The starting design is a 122-residue nanobody that sits against a mostly helical surface of its target, a DUF7674 family protein from Kitasatospora (possibly one domain of it). Its CDR3 loop makes most of the contact, helped by CDR1, CDR2 and the framework.

Target sequence: MSRPDWVERLFSVDPILGEDDADLGITLLLARIGTNFSSNIHSIPRESQREILGIAEEVLESGDEEEKAAIATGFLEEILKAWDEGFDLKSLWEFVGPRSRSFCLDWNEFSGVASPEWMHQGQ

Starting nanobody: QVQLQESGGGLVQAGGSLRLSCAKSGRTSDINRMGWFRQAPGKEREFVAAIRWLGGSTNYADSVKGRFTILRDKGMNTAYLQMNSLEPEDTAVYYCAAAYYDVNDNRLIYFWGQGTQVTVSS

Folding the sequences together gives this model.
């Protein structure tokens, strides 16, 4: 039992997220998924974007410590890195859940990156 | 608990260089990021630079880009700020900061050093 069930769920949403790699720890695996997600966003249907971000929020709500850290400091941090480099996070912000949003705001604050008005809205 | 100890501050002439060090000790395995902030007299504390502990990616304030470099040595649990081409406007107390992600509260928790004075004379 090397991976939580939700990791398999993520990969099943869209093959563009890649494949499991047993040589990677879960945090680095989730960073790779974040890279594939952001780099190929135009190839991922909106319903799948919602499902992927929904799984991330579910894990932040009910995962164990390692799982929550993998989502936050692997997946979400990589998406924020992509956003700093031009990724259109605004267009999918409505799918980003409240715990995920809170992490994005905290991360931007520590990193010296101004959070735009649209990141403060909702939830 | 995490403790941060800055060193390397001092007096330097304009155009000169200094290297600040910040050693972290205690329960350091959860630290995701380290950075530097500074506070000049009569001004608010401002961000200078940060580095992702595992991946090594960096961010800089616009005012220091090209002059300052943040580095880390994972084996020594130490972050460094190499400051080149120093200007009198860089005069401030420099604070090391470390952050960890608190999974239970879904928050970044900050730890601060005591500060080290950097004074740049003309």
């Amino acid at each position: 039992m090397s991976r939580p069930d939700w990791v398999e769920r993520l990969f099943s949403v869209d093959p563009i997220l890649g494949e499991d790699d047993a040589d990677l720890g879960i945090t680095l695996l989730l960073a790779r998924i974040g890279t594939n997600f952001s780099s190929n966003i135009h190839s991922i249907p909106r319903e799948s974007q919602r499902e992927i971000l929904g799984i991330a929020e579910e894990v932040l709500e009910s995962g164990d410590e390692e799982e929550k850290a993998a989502i936050a400091t692997g997946f979400l941090e990589e998406i924020l890195k992509a956003w700093d480099e031009g990724f259109d996070l605004k267009s999918l912000w409505e799918f980003v859940g409240p715990r995920s949003r809170s992490f994005c705001l905290d991360w931007n604050e520590f990193s010296g990156v101004a959070s735009p008005e649209w990141m403060h809205q909702g939830q | 608990q995490v403790q941060l100890q800055e060193s390397g501050g001092g007096l330097v002439q304009a155009g000169g260089s200094l290297r600040l060090s910040c050693a972290k000790s205690g329960r350091t395995s959860d630290i995701n990021r380290m950075g530097w902030f500074r506070q000049a007299p009569g001004k608010e504390r401002e961000f200078v630079a940060a580095i992702r502990w595992l991946g090594g990616s960096t961010n800089y304030a616009d005012s220091v880009k090209g002059r300052f470099t943040i580095l880390r040595d994972k084996g020594m649990n130490t972050a460094y700020l190499q400051m080149n081409s120093l200007e009198p406007e860089d005069t401030a107390v420099y604070y090391c900061a470390a952050a960890y992600y608190d999974v239970n509260d879904n928050r970044l928790i900050y730890f601060w050093g005591q500060g080290t004075q950097v004074t740049v004379s003309s």

All structures here are models, and all effects on binding are computed from them, not measured. Residues are numbered sequentially along each chain, not by an antibody scheme. Every edit is to the binder, and each mutant is compared with the reference, the best design so far.

## Mutant 1: Y101V/L108Y

In CDR3, binder Y101 rests on target A69, A72, T73 and F103, while binder L108 lies against target D106 and W107, hydrogen-bonding to D106 through its backbone. What does Y101V/L108Y do?

Predicted affinity is lower. No reliable binding pose emerges, and the effects of shrinking one side chain and enlarging the other cannot be separated.

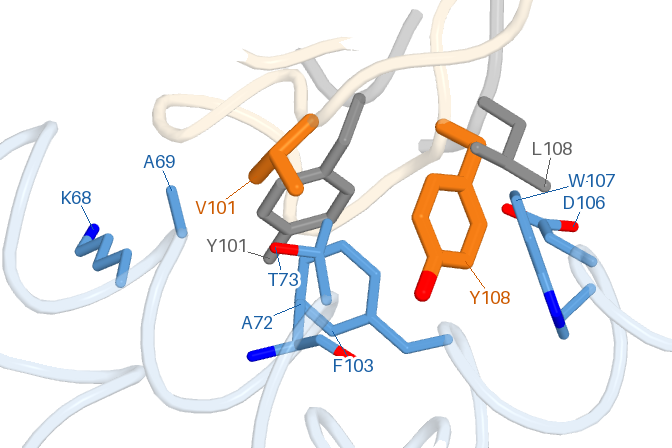
Y101V/L108Y near target A69, F103, D106 and W107, with old side chains gray, new ones orange and target residues blue. Only one of the repeated predictions is pictured each time, with dashes for its possible hydrogen bonds; a bond that most other predictions lack is treated as absent in the text.

## Mutant 2: Y101D

What if Y101D alone puts a short acid where the ring meets target A69, A72, T73 and F103?

Predicted affinity is far lower, and the binder's placement is uncertain. This largely nonpolar patch probably offers a charge little compensation for leaving water.

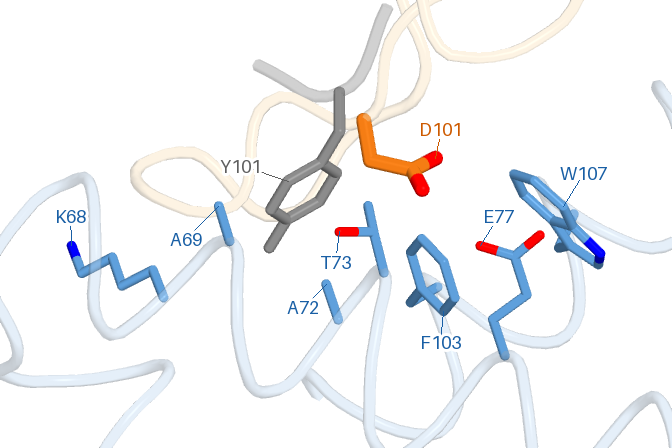
Y101D, laid onto the reference pose, near target A69, A72, T73 and F103.

## Mutant 3: L108K

Binder L108 touches both acidic D106 and aromatic W107 on the target. How does a positive charge, L108K, fare?

Much lower predicted affinity follows, with no dependable pose. Nonpolar contact with the tryptophan likely matters more than a possible charge pair.

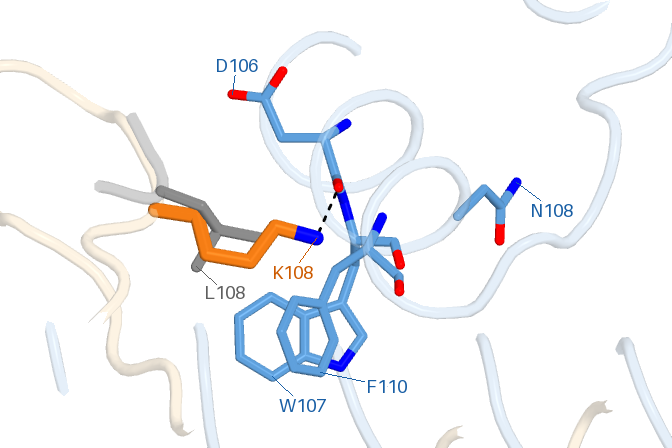
L108K beside target D106, W107 and F110.

## Mutant 4: R33S/Y101I

Binder R33, in CDR1, lies on target W107 and F110. What happens when R33S/Y101I shortens it and also replaces the ring beside target F103 with a branched chain?

The pair gives lower predicted affinity and an unresolved pose. Isoleucine may cover the patch less well than a ring, though the serine could also be responsible.

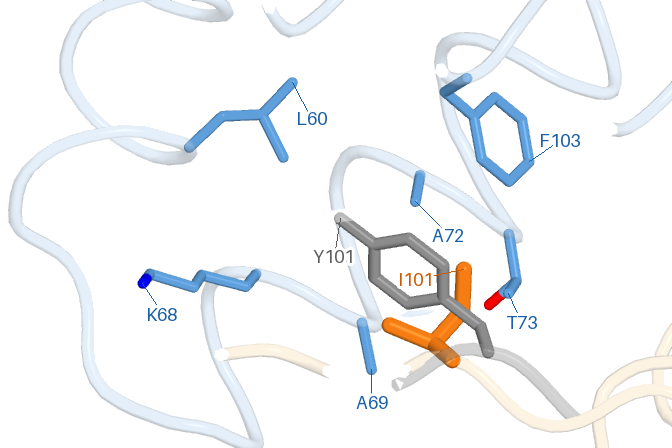
Y101I among target A69, A72, T73 and F103.

## Mutant 5: A97Q/A99Y/N106P

In CDR3, binder A97 grazes target F110, binder A99 presses against it, and binder N106 hydrogen-bonds to the backbone of target R99. What comes of A97Q/A99Y/N106P?

Predicted affinity ends up far lower. Without a trustworthy pose, crowding around target F110 and loss of the hydrogen bond are both plausible causes.

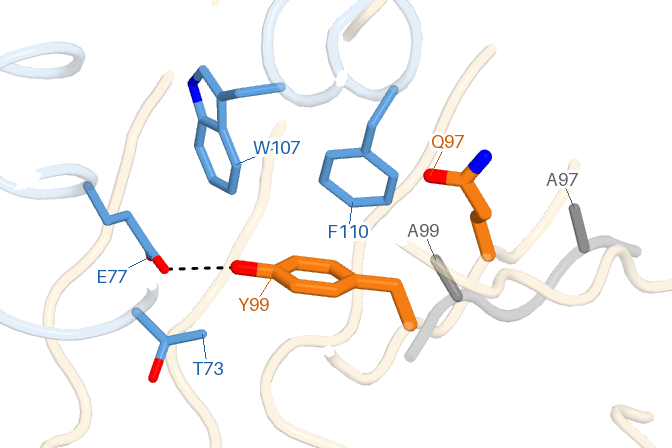
A97Q/A99Y near target T73, W107 and F110.

## Mutant 6: R52Y/Y110K

Binder R52, in CDR2, forms salt bridges with target E77 and E78, and binder Y110, in CDR3, touches target F110. How does R52Y/Y110K compare?

Predicted affinity is essentially unchanged, so the reference stays. The new tyrosine still touches target E77 but forms no salt bridges. The lysine keeps contact with target F110 and pairs with target E109, while binder R107 pairs with target D106. Gains may offset losses.

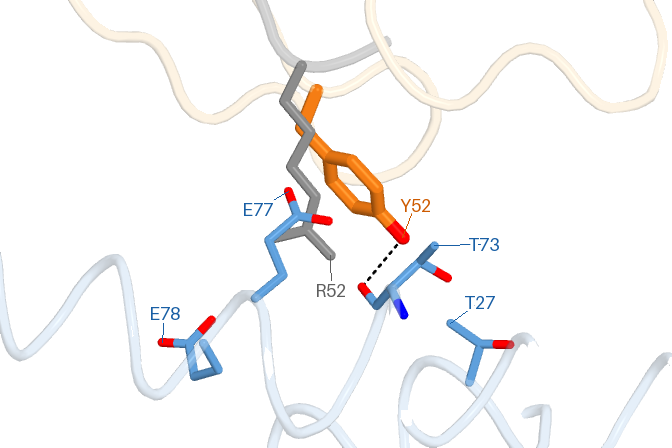
R52Y beside target E77 and E78.

## Mutant 7: L108D

What does a negative charge, L108D, do where leucine meets target D106 and W107?

It lowers predicted affinity and leaves the pose in doubt. Since both charges fare poorly here, lost nonpolar contact is a likelier common cause than repulsion alone.

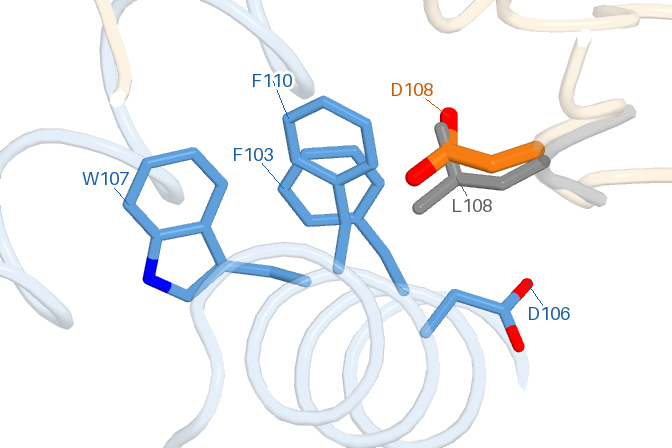
L108D near target F103, D106 and W107.

## Mutant 8: A99I/Y101H

A99I/Y101H enlarges the alanine against target F110 and puts a smaller, more polar ring where tyrosine meets target F103. Which way does the prediction move?

It moves toward lower affinity, with no convincing pose. Either extra bulk or poorer coverage of the nonpolar patch could account for it.

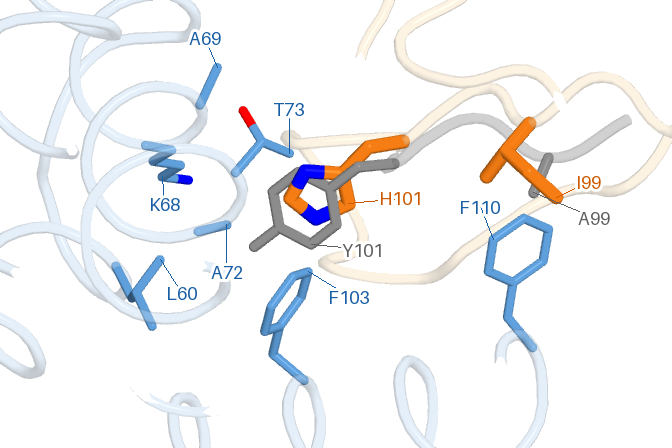
A99I/Y101H near target A69, A72, F103 and F110.

## Mutant 9: R33Q/V103A/Y110F

Binder R33 touches target W107 and F110, binder V103 in CDR3 touches target E65, K68 and A69, and binder Y110 touches target F110. What follows when R33Q/V103A/Y110F removes a charge, some bulk and a hydroxyl?

Predicted affinity is higher, and this mutant becomes the reference. The glutamine keeps both aromatic neighbors, the alanine lets go of target A69, and the phenylalanine adds target E109. Elsewhere, binder A97 settles against target F110, binder Y101 reaches target K68, and binder R107 forms a salt bridge with target D106. The loop may seat more closely, but no single edit can be credited.

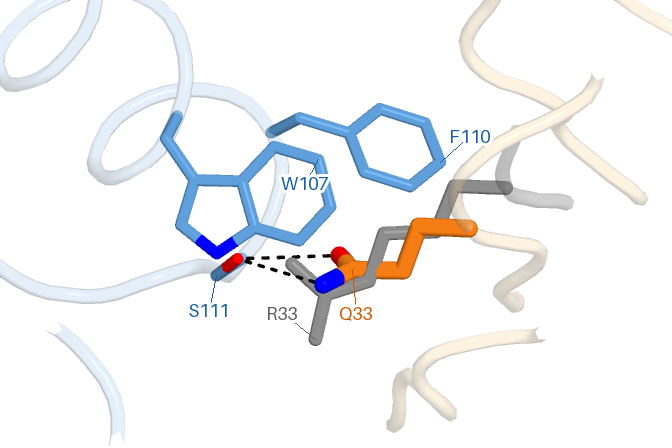
R33Q beside target W107, F110 and S111.

## Mutant 10: N106P

Binder N106 still hydrogen-bonds to the backbone of target R99. What does N106P do by itself?

Predicted affinity is much lower. Proline only brushes target R99 and cannot donate a hydrogen bond, so it seems to offer little in exchange in this reference.

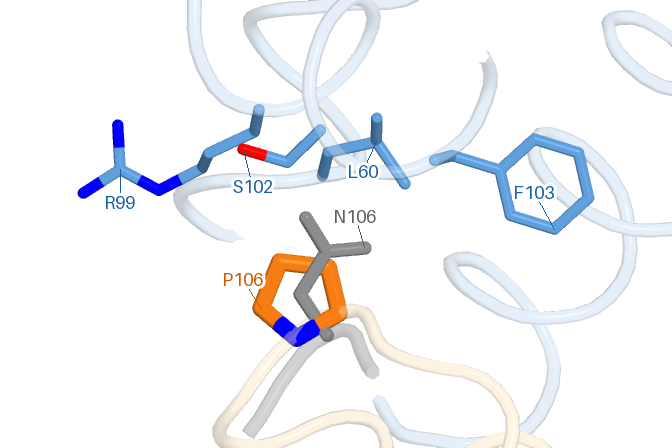
N106P near target L60, R99 and S102.

## Mutant 11: G35D/R107I

Binder G35, in CDR1, scarcely reaches target F110, while binder R107, in CDR3, pairs with target D106. What is the effect of G35D/R107I?

The result is far lower predicted affinity and no reliable pose. Isoleucine cannot keep the salt bridge, and aspartate may crowd a charge into the space beside glycine.

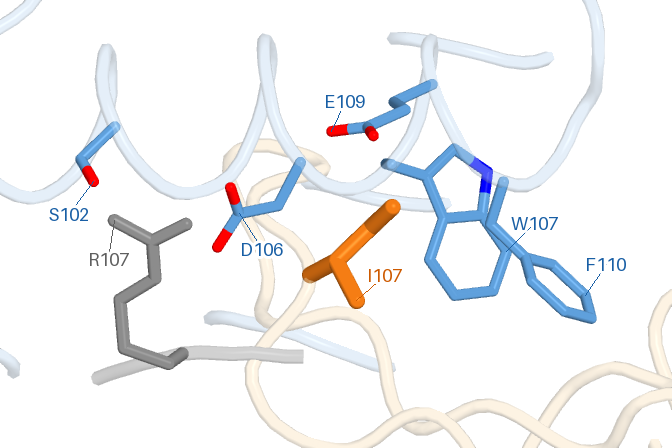
R107I, laid onto the reference pose, near target S102, D106 and E109.

## Mutant 12: M34D

Binder M34, also in CDR1, makes only glancing contact with target F110. What does an acid, M34D, do here?

Predicted affinity comes out higher, and M34D joins the reference. The aspartate remains marginal to the interface. However, binder A103 gains a backbone hydrogen bond to target K68, and binder N106 switches its backbone partner from target R99 to L60. An indirect shift of CDR3 is possible, since the local contacts do not explain the gain.

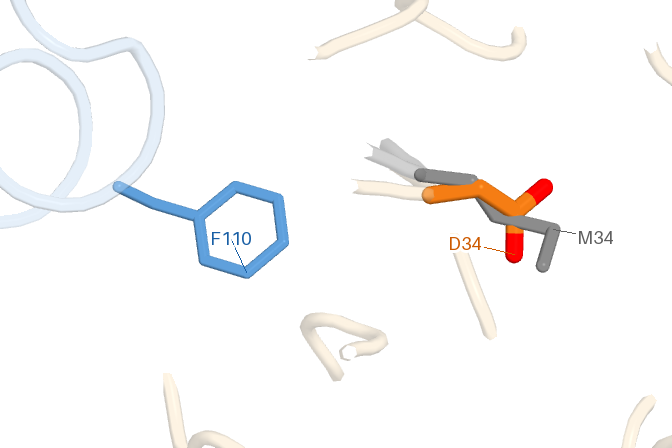
M34D near target F110.

## Mutant 13: N32V/Y101F

Binder N32, in CDR1, touches target T73, and binder Y101 covers target K68, A69, A72, T73 and F103. What if N32V/Y101F makes both less polar?

Higher predicted affinity makes this the new reference. Valine adds contact with target W107, and phenylalanine keeps all the tyrosine's neighbors. The hydroxyl appears dispensable, though either edit could supply the gain.

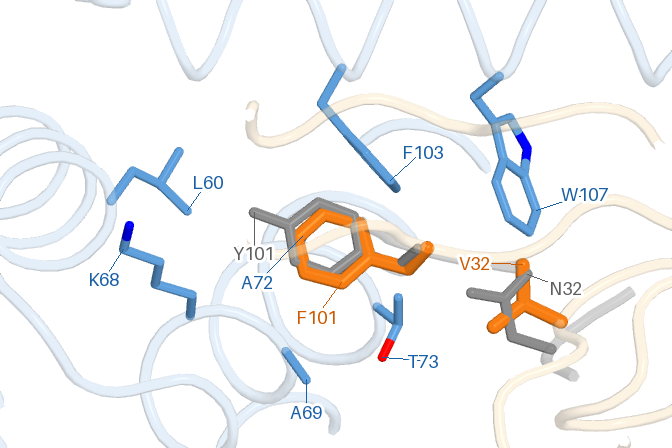
N32V/Y101F among target A69, T73, F103 and W107.

## Mutant 14: N106P

Binder N106 now lies against target L60 and hydrogen-bonds to its backbone. How does N106P fare in this setting?

This time predicted affinity is about the same, and the reference stands. Proline nestles against target L60 and R99, binder R107 gains contact with target S102, and binder R52 loses target K81. Packing that was missing in mutant 10 may now make up for the hydrogen bond: an edit's cost can depend on the surrounding sequence.

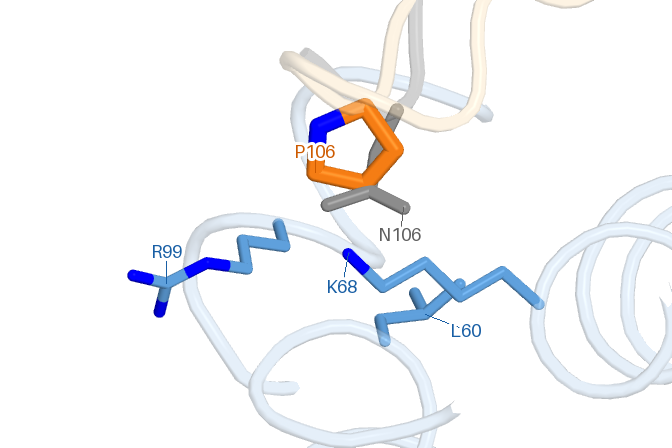
N106P near target L60, K68 and R99.

## Mutant 15: L108H

Binder L108 now touches target F103 as well as D106 and W107. What happens with a polar ring, L108H?

Predicted affinity is far lower, and the pose is unsettled. Like the charged replacements, histidine probably suits this aromatic neighborhood less well than leucine does.

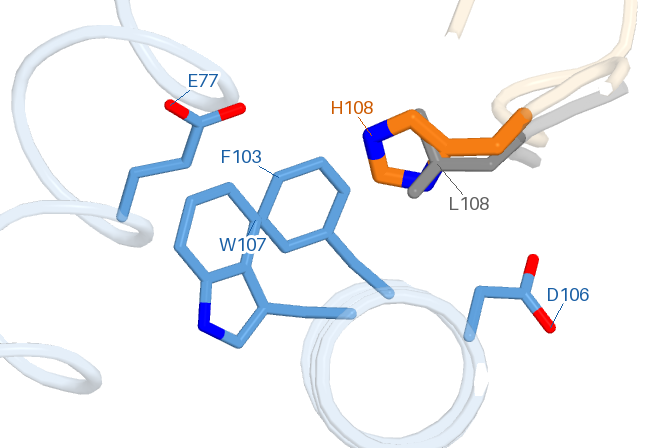
L108H beside target F103, D106 and W107.

## Mutant 16: Y100E/N106P

Binder Y100, in CDR3, has no consistent target contact, while binder N106 bonds to target L60. What does Y100E/N106P change?

Predicted affinity hardly moves, and neither edit is kept. The contacts shift as in mutant 14, and the glutamate finds no steady partner, which likely explains why it is tolerated.

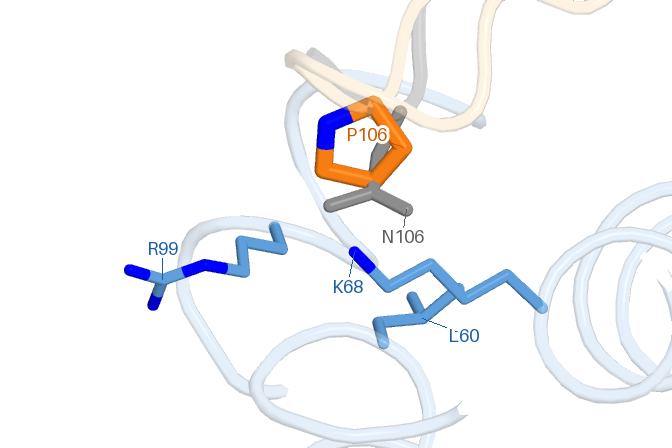
N106P with target L60, K68 and R99.

## Mutant 17: L54V/A98Q/N106R

Binder L54, in CDR2, touches target L28, binder A98 in CDR3 skims target F110, and binder N106 bonds to target L60. Where does L54V/A98Q/N106R lead?

It leads to much lower predicted affinity. Valine and glutamine keep the old contacts. Arginine hydrogen-bonds to the backbone of target L60 and E61 but sits near positively charged target K68 and R99, and binder A103 loses its bond to K68. Repulsion may outweigh the added bonding, although the arginine is not tested alone.

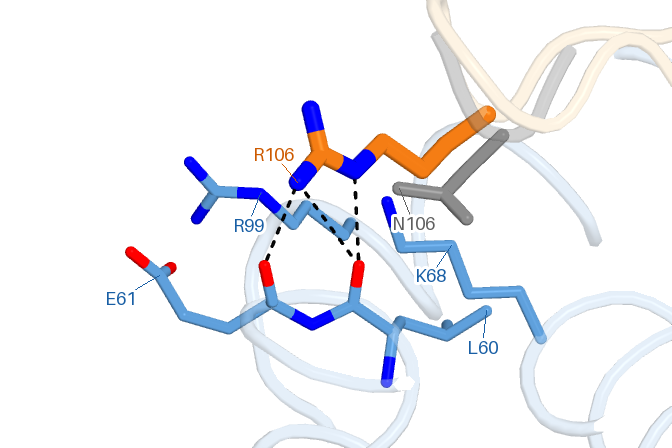
N106R among target L60, E61, K68 and R99.

## The final design

The best design is mutant 13, which carries N32V/R33Q/M34D/Y101F/V103A/Y110F relative to the start. Its predicted affinity is far higher than the starting design's, and its interface is modelled with confidence.

Final nanobody: QVQLQESGGGLVQAGGSLRLSCAKSGRTSDIVQDGWFRQAPGKEREFVAAIRWLGGSTNYADSVKGRFTILRDKGMNTAYLQMNSLEPEDTAVYYCAAAYFDANDNRLIFFWGQGTQVTVSS

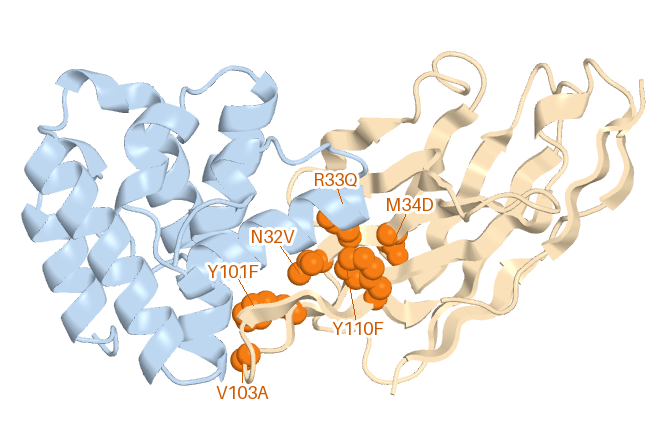
The whole final complex, with the target pale blue, the binder pale orange and side chains that differ from the start as orange spheres.

## What this target wants

The predictions favor a nonpolar core built around binder positions 101 and 108. At 101 they favor phenylalanine or tyrosine, spread across target A69, A72, T73 and F103. At 108 they favor leucine against target F103, D106 and W107, with lysine, aspartate and histidine each lowering predicted affinity.

Target W107 and F110 form an aromatic surface covered by binder V32, Q33, F37, A97, A99 and F110. Small side chains look safest at binder positions 35, 97 and 99, although larger ones appear only alongside other edits. Aspartate is favored at binder position 34, apparently indirectly.

Around this core, binder R52 pairs with target E77 and E78, and binder R107 with target D106, though the first pairing may be tradable for salt bridges elsewhere. Binder position 106 suits asparagine, and accepts proline only in the later background, where it packs against the target. The predictions argue against charge at binder 101 or 108 and, more tentatively, against a positive side chain beside target K68 and R99.